The target is a structural protein from Gammaproteobacteria.

Target sequence: MKPRGIRNHNPGNIEDVGTPWRGRLGNDGRFIIFDSPVNGIRAIARILTTYRSKYNLNTIEGIINRWAPPHENNTTAYIAHAEKALNTPRNMPLQESQHAELIKVIILHENGQQPYSDGVIHAGIAAA

Starting binder sequence: MLTDKQVEELKRIKRKYAEKLAETLDLSLKEEQKKEFKEFLESLPNEGTDGEDAYPYIMDAISDFRRILKEKKKELQ

Folding the sequences together gives this model.
């Protein structure tokens, strides 16, 4: 049985709130269904880019507090997970080159697995 | 500084979000809660961008509304 985000090609579990996402086919009652994993990953990359460019959010702590707010999530565990995976302190500014590894962390945390090749991950980032 | 076009798109997104959230949330919302939700959406600043870049802003609003509902539920217990 595949996790919801993997079934939906929406590994970020992006909610369908009327945003006109590239590749959106519909939703499953709450979360978007994308036409491909590349477009689902692209959407994650677009959100990270918006965080960086419009919200000046470029640290693990800043990003994950916005991505997974504490009143809805175990954000402390999520941040600790990302610190370990990226070998980067939570308050250190990330380079854009680190977005690929952060996306893999988000996918693993959201779905319990990260099944995508580096090629698919980078294709999503390049399309963003 | 937002253009008039950007302001109108944000208003359209806020209306669309309210309709979609009402469709997603259980219709068991009491009339008081529906009123509070509507007032919350109307209080949001008209800041943001069109299209995909509006998602973080919309999700902040949804997250705040969920937090408010959770806090009100605790107060009633």
């Amino acid at each position: 049985m595949k996790p919801r985000g993997i079934r939906n090609h929406n590994p970020g579990n992006i909610e369908d709130v009327g945003t006109p996402w590239r590749g959106r086919l519909g939703n499953d009652g709450r979360f978007i269904i994308f036409d491909s994993p590349v477009n689902g990953i692209r959407a994650i990359a677009r959100i990270l880019t918006t965080y960086r460019s419009k919200y000046n959010l470029n640290t693990i702590e800043g990003i994950i507090n916005r991505w997974a707010p504490p009143h809805e999530n175990n954000t402390t565990a999520y941040i600790a997970h990302a610190e370990k995976a990226l070998n980067t302190p939570r308050n250190m500014p990330l380079q854009e080159s680190q977005h690929a590894e952060l996306i893999k962390v988000i996918i693993l945390h959201e779905n319990g697995q990260q099944p995508y090749s580096d090629g698919v991950i980078h294709a999503g980032i390049a399309a963003a | 500084m937002l253009t008039d076009k950007q302001v109108e798109e944000l208003k359209r997104i806020k209306r669309k979000y309210a309709e979609k959230l009402a469709e997603t949330l259980d219709l068991s919302l009491k009339e008081e809660q529906k009123k509070e939700f509507k007032e919350f959406l109307e209080s949001l600043p008209n800041e943001g961008t069109d299209g995909e870049d509006a998602y973080p802003y919309i999700m902040d609003a949804i997250s705040d509304f969920r937090r408010i509902l959770k806090e009100k539920k605790k107060e009633l217990q």

All structures and binding outcomes here are computed predictions, not measurements.

## Step 1: Position 17

In terms of predicted binding, valine in place of the binder's Tyr17 is neither a gain nor a loss. Tyrosine, in helix 1, rests against target Val17, which valine only grazes, so this contact seems to matter little. The parent, meaning the best design so far, is replaced only when a step improves on it.

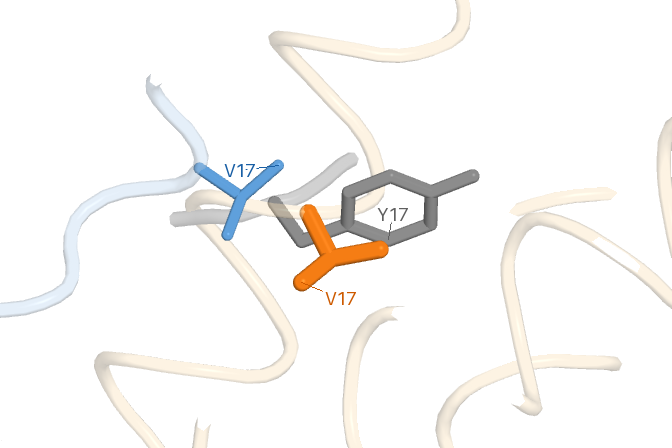
Valine (orange) in place of Tyr17 (gray), with target Val17 (blue). Each close-up shows one of several predicted models, with close polar atoms joined by dashes; some don't hold up in repeat predictions, and the text doesn't count them.

## Step 2: Position 66

Serine in place of the binder's Arg66 is a predicted loss for binding. From helix 3, arginine forms salt bridges with target Glu15 and Glu72, despite lying near target Arg30. Serine cannot be placed reliably, but losing those bridges probably outweighs any relief from repulsion.

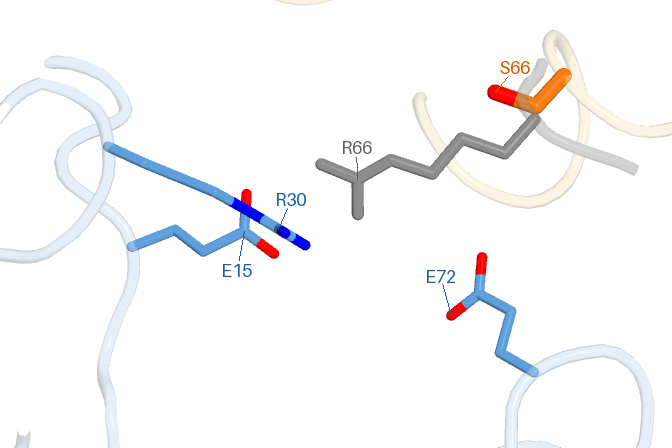
Serine in place of Arg66, with target Glu15, Arg30 and Glu72.

## Step 3: Positions 52, 53 and 70

Leucine in place of Glu52, serine in place of Asp53 and tyrosine in place of Lys70: predicted binding deteriorates sharply. All three lie in helix 3. Glu52 pairs with target Arg42 and hydrogen-bonds to the backbone of target Arg22, Asp53 pairs with target Arg46 and Lys54, and Lys70 bonds to the backbone of target His71. The new arrangement is uncertain, though removing two acids from a basic patch is a likely cost.

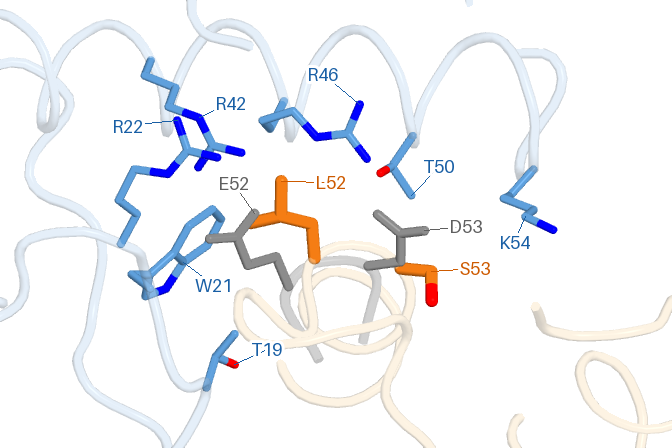
Leucine and serine in place of Glu52 and Asp53, with target Arg42, Arg46 and Lys54.

## Step 4: Positions 52, 56 and 66

With tyrosine in place of Glu52, valine in place of Pro56 and lysine in place of Arg66, the binder is expected to hold the target far less well than the parent does. Pro56, in helix 3, nestles against target Thr50, Tyr51 and Tyr55. Disturbing that fit or the salt bridges could be responsible, but no dependable structure emerges.

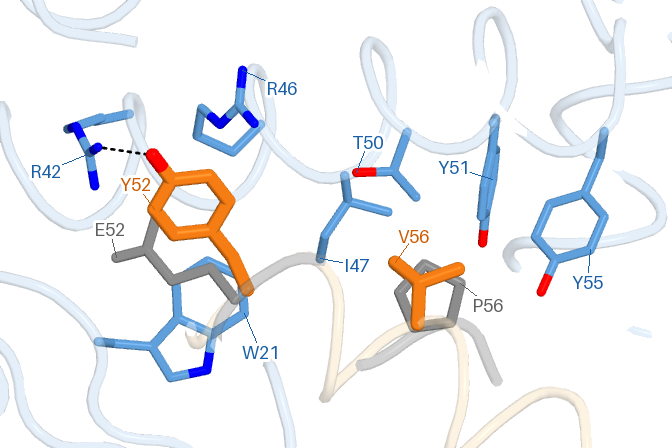
Tyrosine and valine in place of Glu52 and Pro56, with target Arg42, Tyr51 and Tyr55.

## Step 5: Positions 27, 63 and 76

For predicted binding, glutamate in place of Leu27, tyrosine in place of Ser63 and alanine in place of Leu76 improve on the parent, and all are carried forward. Ser63, in helix 3, hydrogen-bonds to target His71 and Glu72. Tyrosine instead reaches the backbone of target Trp67 with a hydrogen bond and lies against target Pro69 and Glu72. Positions 27 (helix 2) and 76 (helix 3) make no lasting target contact, so the ring's added surface is a plausible explanation, though it is not tested alone.

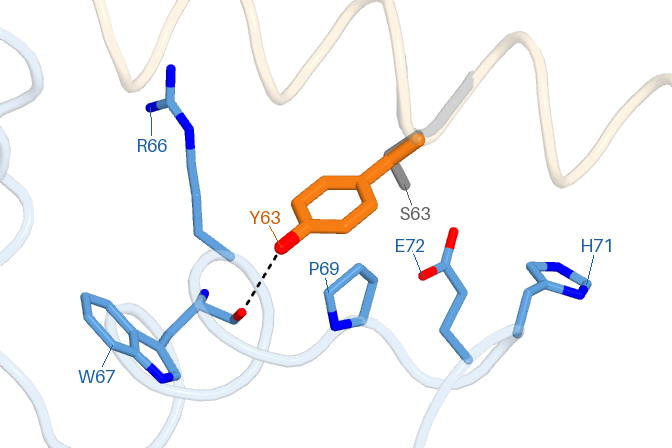
Tyrosine in place of Ser63, with target Trp67, Pro69, His71 and Glu72.

## Step 6: Position 55

Histidine in place of the binder's Tyr55 is a large predicted gain and joins the parent. Both rings extend from helix 3 into a pocket of target Ile14, Thr19, Trp21 and Ile47. Tyrosine also touches target Val17 and hydrogen-bonds to the backbone of target Glu15, whereas histidine bonds to target Thr19.

The smaller ring may let the binder settle differently. Its Leu41 now meets target Gly18, Thr49 bonds to target Arg46, and the Tyr57 backbone bonds to target Tyr55, although Asp53 loses a bond to target Thr50.

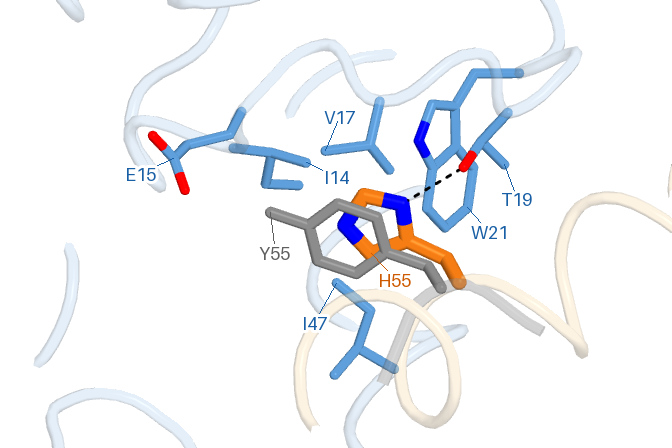
Histidine in place of Tyr55, with target Ile14, Thr19, Trp21 and Ile47.

## Step 7: Positions 49, 57 and 63

Valine in place of Thr49, phenylalanine in place of Tyr57 and serine in place of Tyr63: modelled binding falls steeply. At loop position 49, valine lacks a hydroxyl and loses the bond to target Arg46. In helix 3, Phe57 keeps the backbone bond to target Tyr55 but not the packing, and Ser63 returns to target His71. Any of these shifts could contribute.

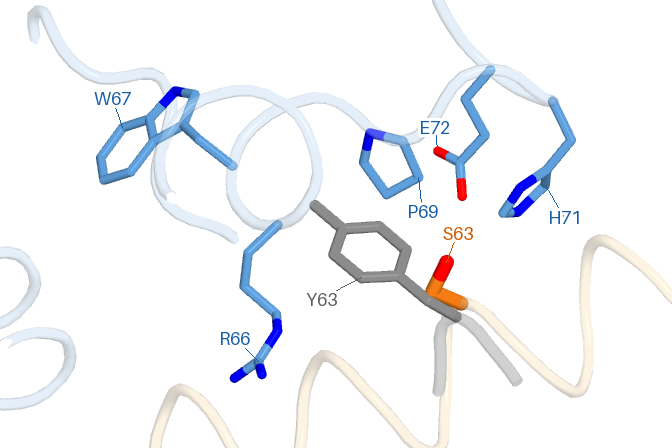
Serine in place of Tyr63, with target Trp67, Pro69 and His71.

## Step 8: Positions 52, 56 and 57

With aspartate in place of Glu52, glycine in place of Pro56 and leucine in place of Tyr57, the target is predicted to be bound much more weakly. The model leaves the new contacts unresolved. Aspartate keeps the charge but may not span to target Arg42 and Arg46, both now paired with Glu52, while glycine removes proline's packing surface.

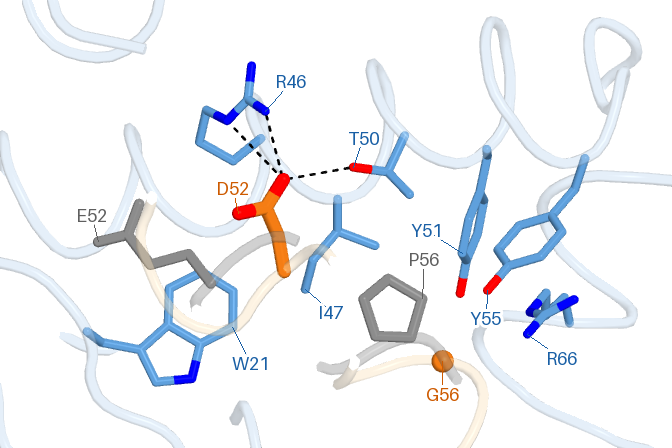
Aspartate and glycine in place of Glu52 and Pro56, with target Arg46, Tyr51 and Tyr55.

## Step 9: Positions 53, 55 and 63

In terms of computed binding, threonine in place of Asp53, leucine in place of His55 and histidine in place of Tyr63 are a large setback. None can be positioned with confidence. Threonine cannot keep the salt bridge to target Arg46, nor leucine the hydrogen bond to target Thr19, which may account for some of the drop.

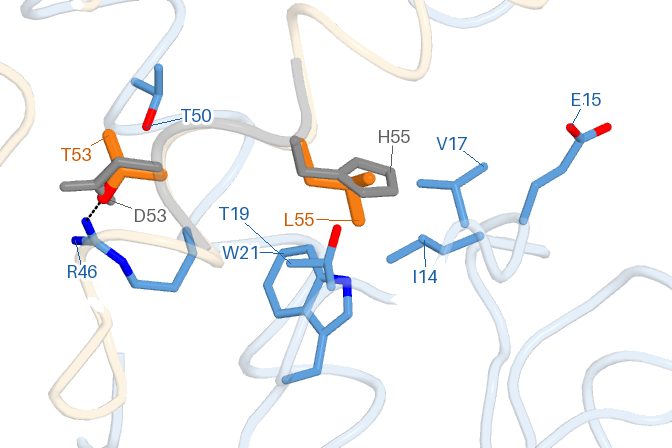
Leucine and threonine in place of His55 and Asp53, with target Thr19, Trp21 and Arg46.

## Step 10: Positions 33, 34 and 69

Methionine in place of Gln33, arginine in place of Lys34 and tyrosine in place of Leu69 are a predicted gain, and all enter the parent. Arg34, in helix 2, brushes target Asp16 and Val17, where lysine made no stable contact. Positions 33 (helix 2) and 69 (helix 3) stay off the interface, while His55 adds a hydrogen bond to target Trp21. The contacts do not clearly explain the gain, which may be indirect.

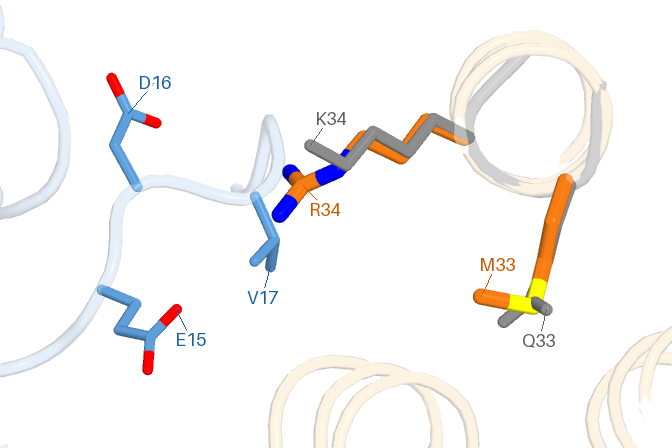
Arginine and methionine in place of Lys34 and Gln33, with target Asp16 and Val17.

## Step 11: Positions 49, 55 and 66

Valine in place of Thr49, phenylalanine in place of His55 and tyrosine in place of Arg66: predicted binding declines. Phenylalanine fills the pocket but cannot hydrogen-bond to target Thr19 or Trp21. Val49 gives up the bond to target Arg46, and Tyr66 the bridges to target Glu15 and Glu72. Lost polar pairing is the likely common thread.

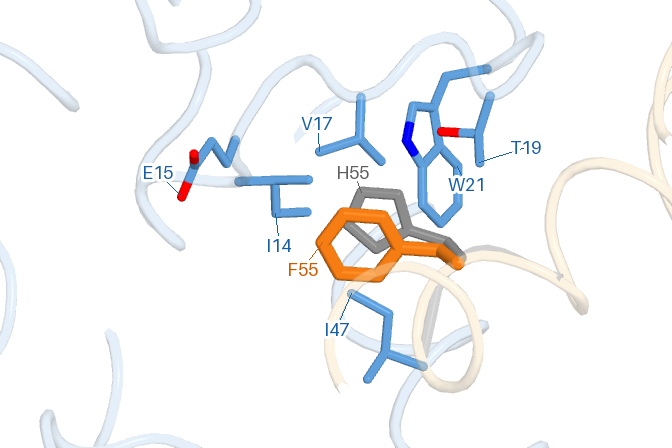
Phenylalanine in place of His55, with target Ile14, Thr19 and Trp21.

## Step 12: Positions 34, 41 and 51

Given valine in place of Arg34, tyrosine in place of Leu41 and isoleucine in place of Gly51, the binder is expected to hold the target less well. Tyr41, in helix 2, extends its contact from target Gly18 to Thr19 and Pro20, and Ile51, in helix 3, presses on that proline too. However, Thr49 loses its bond to target Arg46 and Pro56 leaves target Ile47. Added bulk may displace useful contacts elsewhere.

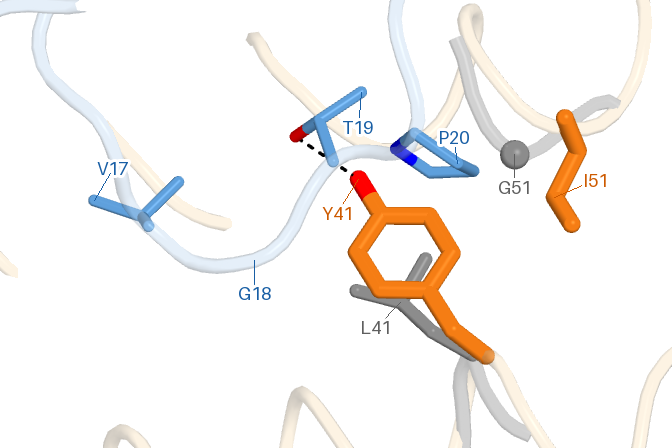
Tyrosine and isoleucine in place of Leu41 and Gly51, with target Gly18, Thr19 and Pro20.

## Step 13: Positions 51, 57 and 60

For modelled binding, methionine in place of Gly51, valine in place of Tyr57 and asparagine in place of Asp60 are a move backward. In helix 3, neutral Asn60 loses the salt bridge to target Arg66, and neither it nor Val57 hydrogen-bonds to target Tyr55. New contacts, Met51 with target Pro20 and Asp4 with target Lys54, apparently do not compensate.

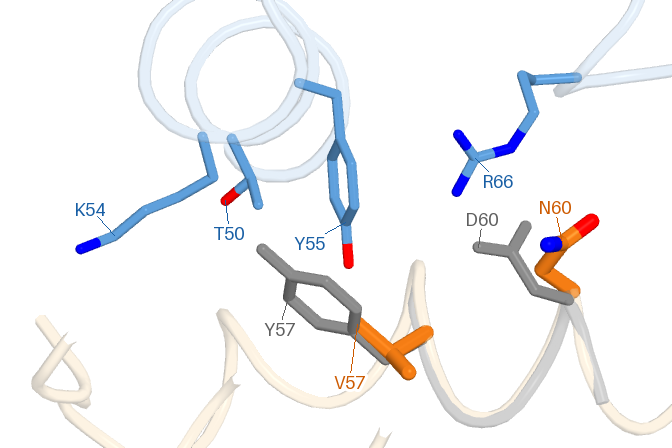
Valine and asparagine in place of Tyr57 and Asp60, with target Tyr55 and Arg66.

## Step 14: Positions 41, 55 and 66

Phenylalanine in place of Leu41, tyrosine in place of His55 and lysine in place of Arg66 are a predicted loss. Phe41 covers more of the target loop, and the binder's Tyr55 trades histidine's hydrogen bonds for one to the backbone of target Glu15. Lys66 stays near target Arg30 yet bridges to neither glutamate, suggesting that positive charge alone is insufficient there.

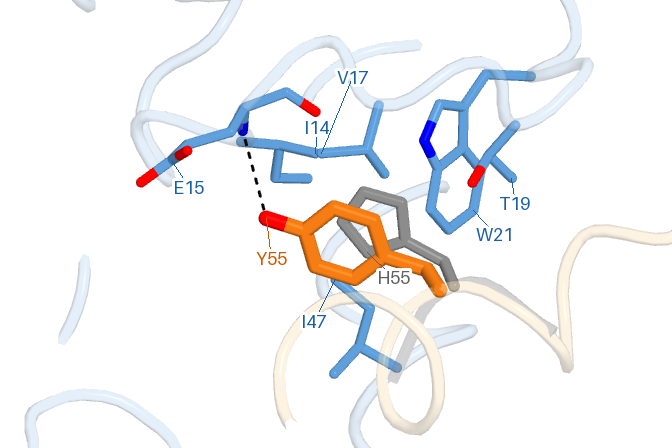
Tyrosine in place of His55, with target Glu15, Thr19 and Trp21.

## Step 15: Positions 18, 46 and 55

Serine in place of Ala18, aspartate in place of Asn46 and tyrosine in place of His55: predicted binding holds steady, and the parent stays. Positions 18 (helix 1) and 46 (a loop) have no persistent target contact, and tyrosine again bonds to the backbone of target Glu15. The contacts do not explain the contrast with step 6, so histidine's advantage may depend on the surrounding sequence.

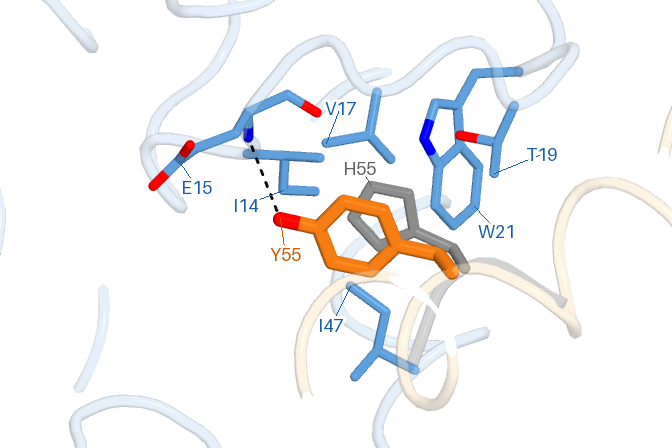
Tyrosine in place of His55, with target Glu15, Val17 and Ile47.

## Step 16: Positions 49, 52 and 58

With serine in place of Thr49, lysine in place of Glu52 and threonine in place of Ile58, the target is predicted to be bound far less well. Lysine brings positive charge to the basic patch and forfeits the bridges to target Arg42 and Arg46, probably a major cost. Ser49 also loses the bond to target Arg46, and His55 its bond to target Thr19. Thr58, in helix 3, still touches target Val17.

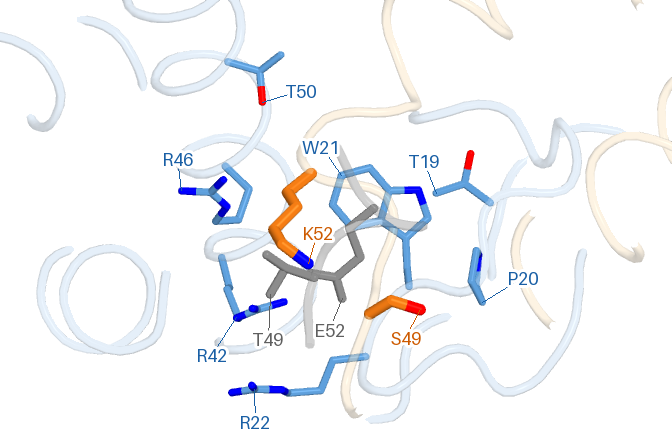
Lysine and serine in place of Glu52 and Thr49, with target Arg42 and Arg46.

## Step 17: Position 62

In terms of predicted binding, valine in place of Ile62 is no better or worse, and it is not kept. Isoleucine, in helix 3, leans on target Val17, while the shorter valine only skims target Glu15 and Val17. Close packing here seems dispensable.

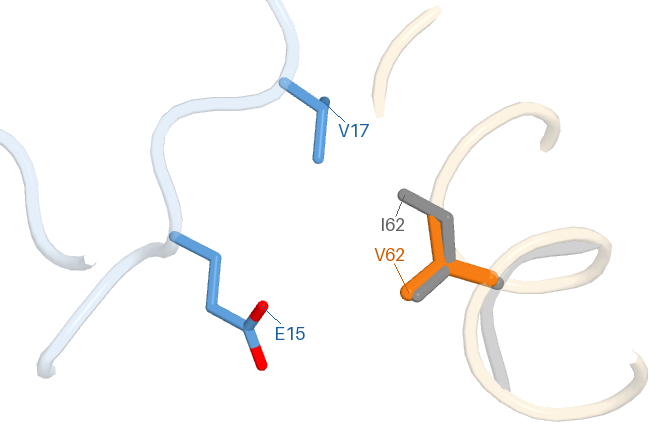
Valine in place of Ile62, with target Glu15 and Val17.

## The resulting design

The best design is the parent made in step 10, predicted to bind far better than the start. It carries Glu27, Met33, Arg34, His55, Tyr63, Tyr69 and Ala76.

Final binder sequence: MLTDKQVEELKRIKRKYAEKLAETLDESLKEEMRKEFKEFLESLPNEGTDGEDAHPYIMDAIYDFRRIYKEKKKEAQ

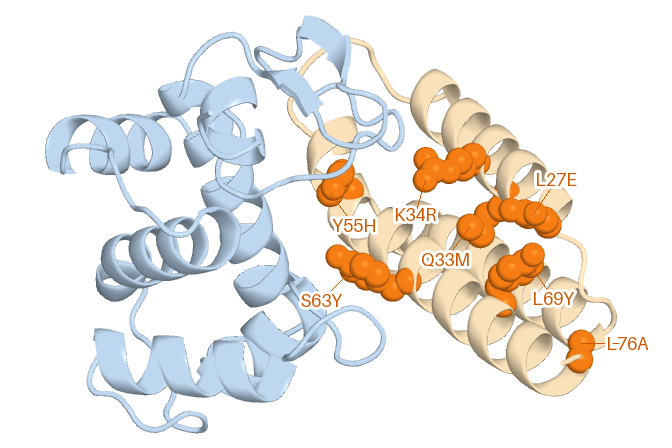
The final complex, with the target pale blue, the binder pale orange and the changed side chains as orange spheres.

The predictions favor an interface carried by helix 3, with charges matched to the target: Glu52 and Asp53 facing the patch of target Arg42 and Arg46, Asp60 facing target Arg66, and the binder's Arg66 bridging target Glu15 and Glu72. They also favor a ring that can hydrogen-bond at binder position 55, preferably histidine, along with proline at 56, tyrosines at 57 and 63, and threonine at loop position 49.

Smaller side chains appear tolerated at binder positions 17 and 62. The predictions argue against removing or reversing the paired charges, putting a purely nonpolar residue at 55, or adding bulk at 41 and 51, although most of this evidence comes from changes made together.